The target, a nuclear transport factor 2 family protein from Planctomycetota: MTTVEIEEFAEILIQHARDPAVCASDMLFKSRGPTGKRWRASALGGSPEAFAKAIVPDIVDRVMFYLLHAIDDGLLKLSFTASNGKTVDLATETDGLAGWYMGSEGWRASYAKERFVDDFADLK

The starting minibinder: DFEKKLKKIEKKYEKRLKKAKKKGDDEESFERIKKSTFGELIHFYSDSDVDEEEIIKIIKEFLKE

Predicted complex (target, then binder):
Amino acid sequence: MTTVEIEEFAEILIQHARDPAVCASDMLFKSRGPTGKRWRASALGGSPEAFAKAIVPDIVDRVMFYLLHAIDDGLLKLSFTASNGKTVDLATETDGLAGWYMGSEGWRASYAKERFVDDFADLK
Amino acid sequence: DFEKKLKKIEKKYEKRLKKAKKKGDDEESFERIKKSTFGELIHFYSDSDVDEEEIIKIIKEFLKE
Repeated sequence: MTTVEIEEFAEILIQHARDPAVCASDMLFKSRGPTGKRWRASALGGSPEAFAKAIVPDIVDRVMFYLLHAIDDGLLKLSFTASNGKTVDLATETDGLAGWYMGSEGWRASYAKERFVDDFADLK
Repeated sequence: DFEKKLKKIEKKYEKRLKKAKKKGDDEESFERIKKSTFGELIHFYSDSDVDEEEIIKIIKEFLKE
């Protein structure tokens, strides 16, 4: 049992986060950018399992990016209540969630404990 | 299209800066917006069909302000 409001939320998750992440991940293998080059090198150099492990963080990051991007654009009007009791509107009171997640000095760099590769680390 | 996506990111950056300036935010806030925009740019370029050297050139031009 779900409401029309929950179904709208679900449609946004699928159409604006999940599917764009799958599409972007499919394009990465063919991309001439640094991530695509790294994926192809990994595919040539290792076992299927090693290749799969190498690409998992990038795919996860696309899901996270597009979800946060949907929040940034106001498609998901969400707030977060921190442990100090304060509540922030995620779309209007931030400097761009998706970019901070993905950026070289962003949240992956600050908080991640599992592996990821920053293909643009040398650019700052 | 590559140029259309880049233009959208640049417009979003300009909108965020203008909004921050109207609110009286400080230079640290402007740098946070720039760093967030950098994150969107590297995501866009990591998936792109544009040559890596051209990608780096465009990102460096953006970072110069």

The site is a largely helical surface of the target, with aromatic residues (F65, Y66, W100, F120) among charged ones (R62, D72, D73, D95). The binder lays its second helix across it, flanked by the first and third. Every structure here, and every gain, loss or tie, is computed rather than measured. Each trial mutates the best binder so far, called the reference.

Q: Binder S46, in helix 2, hydrogen-bonds to target S31 and R62 and rests on F120. Is the S46D variant a stronger or weaker binder than the reference?

A: Neither: it is predicted to be about on par. The aspartate forms a salt bridge with target R62 and hydrogen-bonds to T35, but nearby target D119 may repel it enough to cancel the benefit.

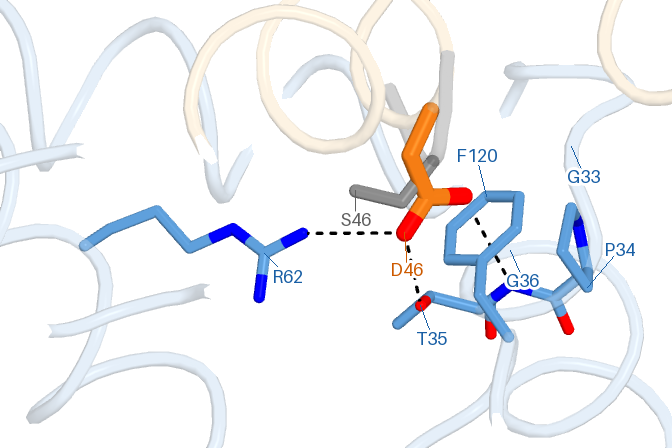
S46D near target T35, R62 and F120, with the old side chain gray, the new one orange and the target's residues blue. Dashes in these pictures mark polar contacts in a single prediction; the text goes by what most predictions agree on, which may be fewer bonds.

Q: Binder D49, in a loop, pairs with target R32, while binder E52, in helix 3, pairs with target K37 and touches P34. How do D49Q and E52D together alter the interaction?

A: They leave the predicted interaction essentially unaltered. The side-chain links to target R32 and P34 go, suggesting they are dispensable, while the K37 salt bridge survives.

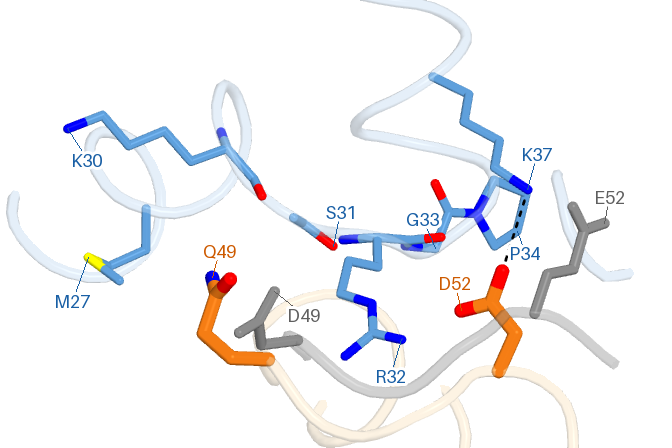
D49Q and E52D near target R32, P34 and K37.

Q: Binder F38, in helix 2, lies against target L123 and K124. Suppose F38L were introduced: what would happen to binding?

A: Probably little change at all. The leucine makes no lasting contact, so the ring's packing seems to contribute little.

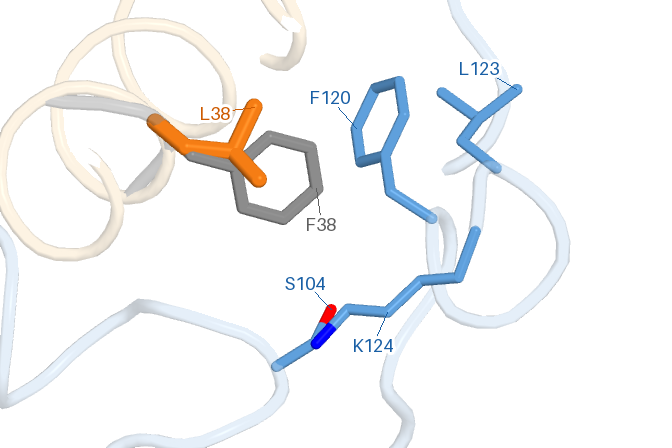
F38L near target L123 and K124.

Q: Back at binder S46, beside target S31, R62 and F120, does S46E bind more strongly or more weakly?

A: Neither, by prediction. The glutamate touches target L28 and F120 and hydrogen-bonds to the T35 backbone, but forms no salt bridge with R62, apparently an even trade.

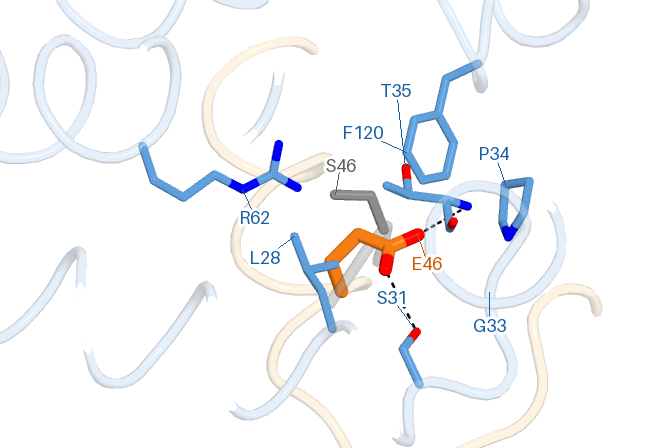
S46E near target L28, T35, R62 and F120.

Q: How does S46K, replacing that same serine and its hydrogen bond to target R62, alter the interaction?

A: The predicted interaction is diminished, and the binder cannot be placed reliably. A long, positive side chain beside target R62 is a plausible cause, since both acids are tolerated.

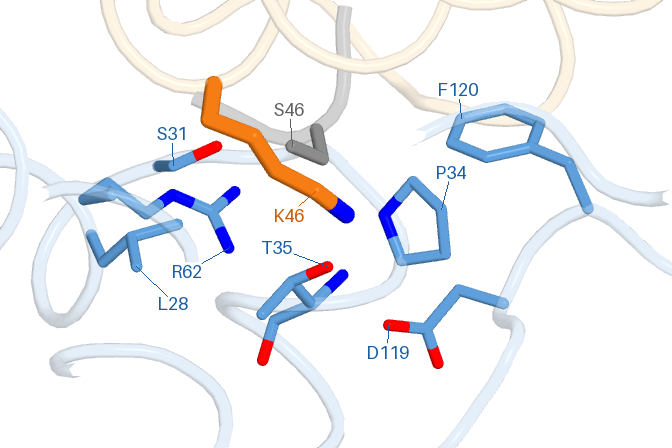
S46K, laid onto the earlier design's pose, near target R62, D119 and F120.

Q: Binder K12, in helix 1, hydrogen-bonds to target H69 and forms a salt bridge with D73. What would K12H do?

A: Little is expected to change. The histidine hydrogen-bonds to target D73, which may be all this position needs.

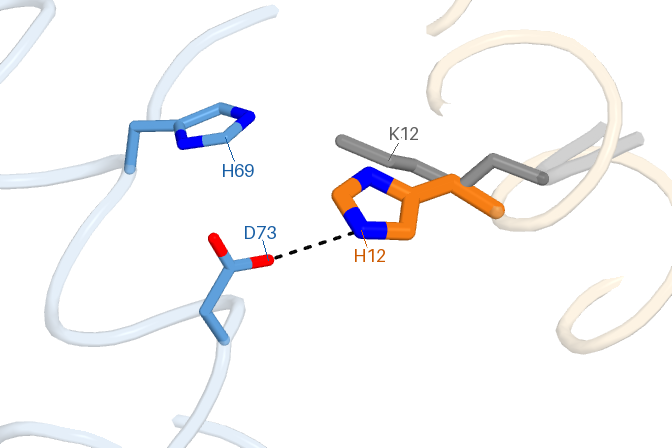
K12H near target H69 and D73.

Q: Binder H43, in helix 2, nestles among target R62, F65, Y66 and M102, hydrogen-bonding to Y66. Is H43I stronger or weaker?

A: It is modelled as roughly level. Isoleucine keeps the packing against target F65 and M102, hinting that this matters more than the hydrogen bond.

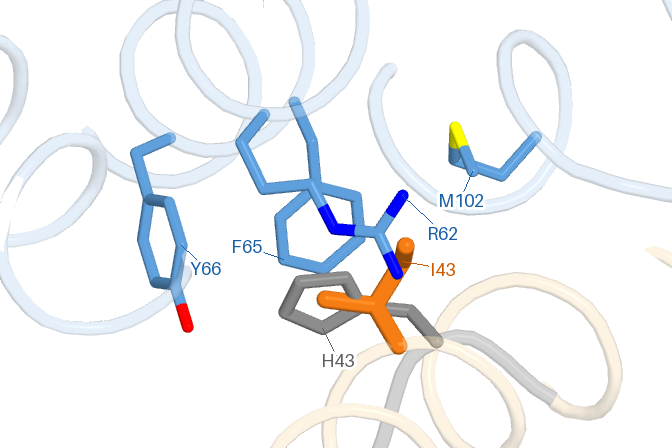
H43I near target F65, Y66 and M102.

Q: How does F38E, replacing the binder's ring against target L123 and K124, alter the interaction?

A: The predicted interaction is greatly enhanced, and this variant becomes the reference. The glutamate still touches target L123 and hydrogen-bonds to both the side chain and backbone of S104. Neither phenylalanine nor leucine can do that, which may explain the gain. Elsewhere, binder D47 loses its salt bridge with target R62.

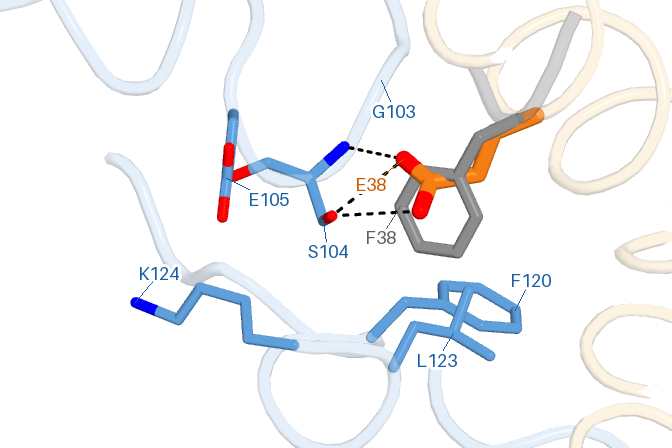
F38E near target S104, L123 and K124.

Q: Binder G39, in helix 2, only grazes target F65, G99, M102 and G103, while binder S46 bonds to target S31 and R62. Suppose G39L and S46W were introduced together?

A: Binding would probably weaken sharply, and no dependable arrangement of the complex emerges. Both mutations add bulk close to the target, so crowding is likely, though either could be responsible.

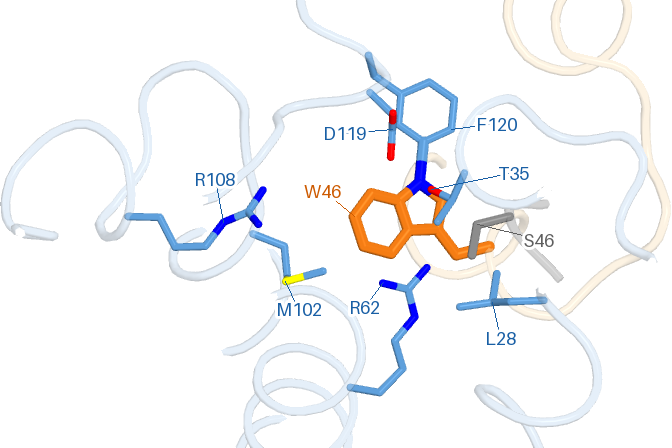
S46W near target L28, T35, R62 and F120.

Q: Binder E40, in helix 2, sits near the like charge of target D72. Is E40Y stronger or weaker?

A: Weaker, by prediction. The tyrosine packs against target F65, H69, A98 and G99 and hydrogen-bonds to D72, which looks favorable. Binder K35 loses its packing on target W100, but the contacts offer no clear explanation.

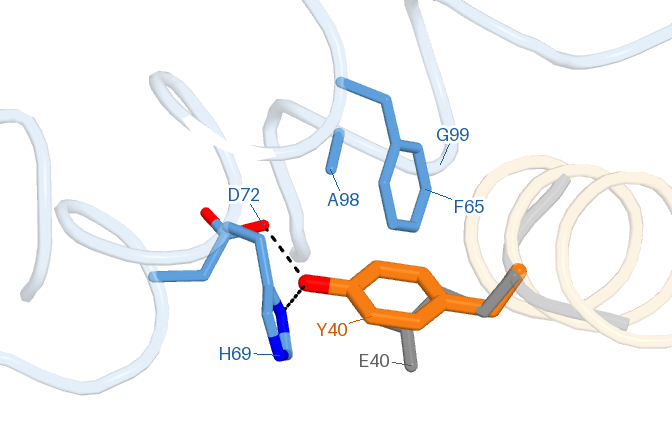
E40Y near target F65, H69 and D72.

Q: Binder D47, at the end of helix 2, now touches target M27. How does D47N alter the interaction?

A: The modelled interaction is enhanced, and D47N joins F38E in the reference. The asparagine rests against target A24. With the R62 salt bridge already gone, a neutral amide may suit this nonpolar patch better than an unpaired charge.

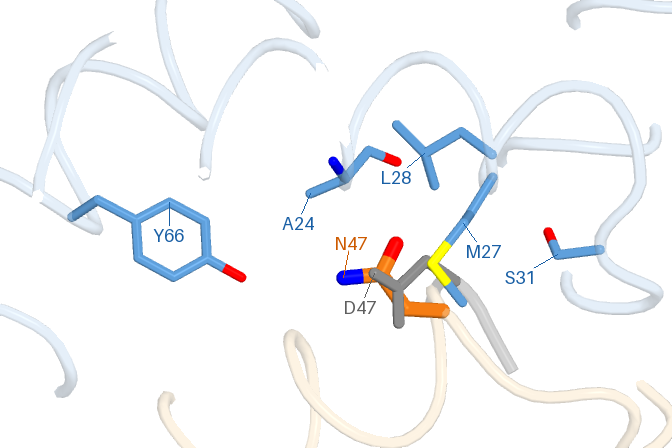
D47N near target A24 and M27.

Q: Binder D49 makes a backbone hydrogen bond to target R32, and binder I59, in helix 3, leans on target L123. What would D49W with I59F do?

A: Binding is expected to fall steeply. The tryptophan just brushes target R32, the phenylalanine finds no stable partner, and binder E38 loses its bonds to target S104. The larger rings may shift the binder, though their effects cannot be separated.

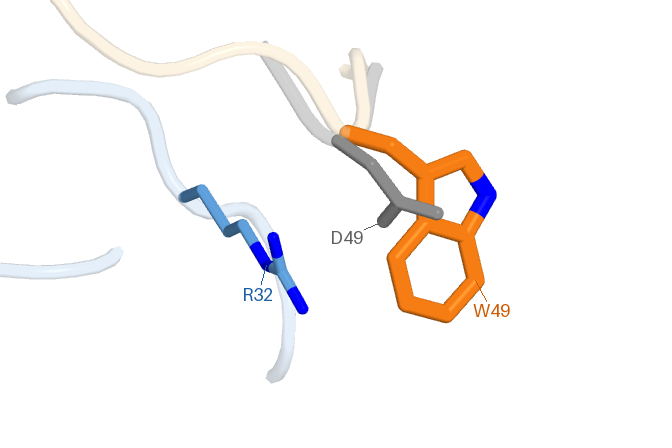
D49W near target R32.

Q: Returning to binder E40, near target D72, is E40W stronger or weaker?

A: It is predicted to be about on par. The tryptophan covers target F65 and H69, while binder H43 loses contact with target M102. Added packing may be offset by such losses, and neither aromatic residue improves on glutamate here.

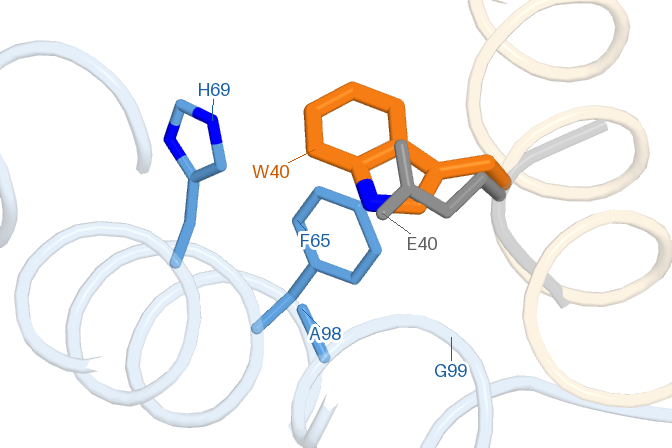
E40W near target F65 and H69.

Q: Binder I33, in helix 2, touches target D95, and binder D51, in the loop, touches target R32 and pairs with K37. How do I33T and D51V alter the interaction?

A: The computed interaction is diminished. The threonine loses hold of target D95, and the valine keeps touching target R32 but cannot form the K37 salt bridge. Binder K35 also parts from target W100 and E105. Any of these losses could contribute.

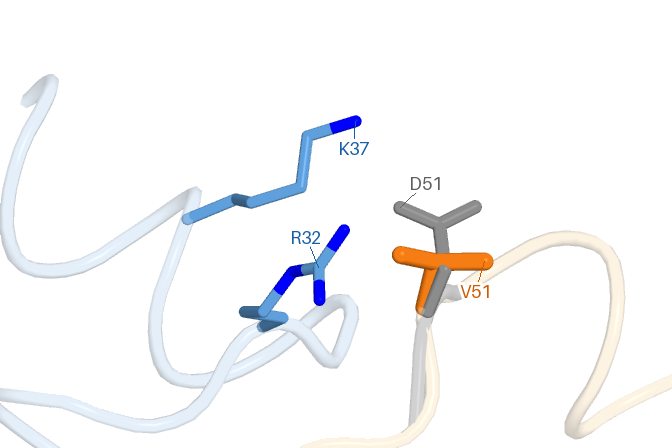
D51V near target R32 and K37.

Q: Binder E38 bonds to target S104 and touches L123, while binder S46 holds target S31 through its backbone. Suppose E38N and S46D were introduced together?

A: Probably little would change. The asparagine makes no lasting contact, while the aspartate engages target T35 and R62. A gain may be balancing a loss, or the S104 bonds may matter less than they first appeared to.

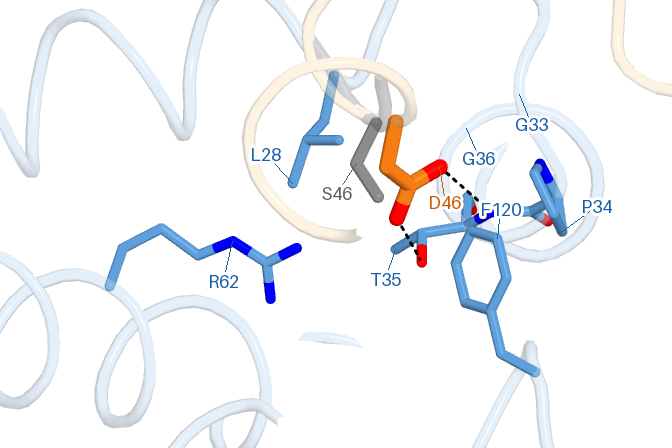
S46D near target T35, R62 and F120.

Q: Binder R32, in helix 2, forms a salt bridge with target D95 and lies against W100, and binder S46 still holds target S31. Is R32S with S46D stronger or weaker?

A: Stronger, by prediction, and both mutations enter the reference. The new serine hydrogen-bonds to target D95 and W100, and the aspartate again engages target T35 and R62. Short polar side chains may seat the helix better. S46D alone is neutral in the starting design and R32S is never tried alone, so the credit belongs to the pair.

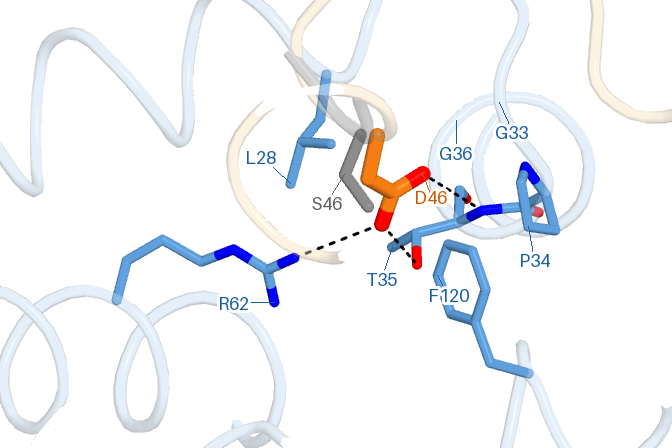
S46D near target P34, T35, R62 and F120.

Q: In the binder's loop, V50 skims target R32 and G33, and D51 forms salt bridges with target R32 and K37. How do V50A and D51Y alter the interaction?

A: The predicted interaction is much the same, so the reference stands. The alanine remains peripheral, and the tyrosine hydrogen-bonds to and packs against target R32, perhaps making up for the lost salt bridges.

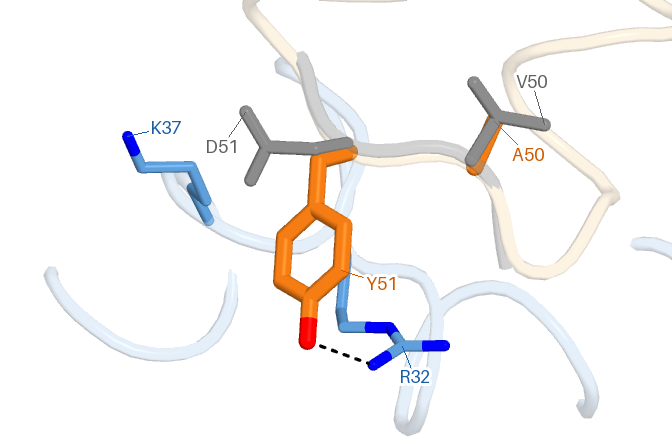
V50A and D51Y near target R32 and K37.

The best design overall carries R32S, F38E, S46D and D47N, and is predicted to bind far better than the start: DFEKKLKKIEKKYEKRLKKAKKKGDDEESFESIKKSTEGELIHFYDNSDVDEEEIIKIIKEFLKE

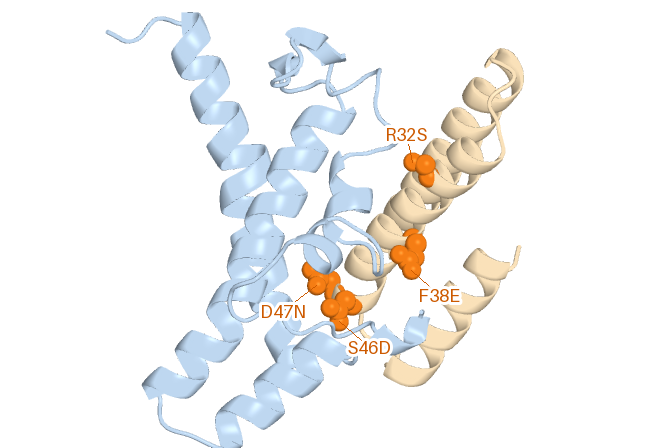
The final complex, with the target pale blue, the binder pale orange and the side chains that differ from the start as orange spheres.

The predictions favor a binder whose second helix carries the interface with well-placed polar groups. The clearest preference is glutamate at binder position 38, within reach of target S104, followed by neutral asparagine at 47. Serine at 32, facing target D95 and W100, is favored together with aspartate at 46, facing target T35 and R62.

Around these, the best model keeps binder K35 and S36 against target W100, and binder I42, I56 and I59 on the nonpolar patch of target F120 and L123. Binder position 43 takes histidine or isoleucine against target F65 and M102, and position 12 takes lysine or histidine beside target D73.

The predictions disfavor lysine at binder position 46 and tyrosine at 40, along with the pairs G39L with S46W, D49W with I59F, and I33T with D51V. No trial that adds an aromatic ring improves predicted binding, even when the ring makes new contacts.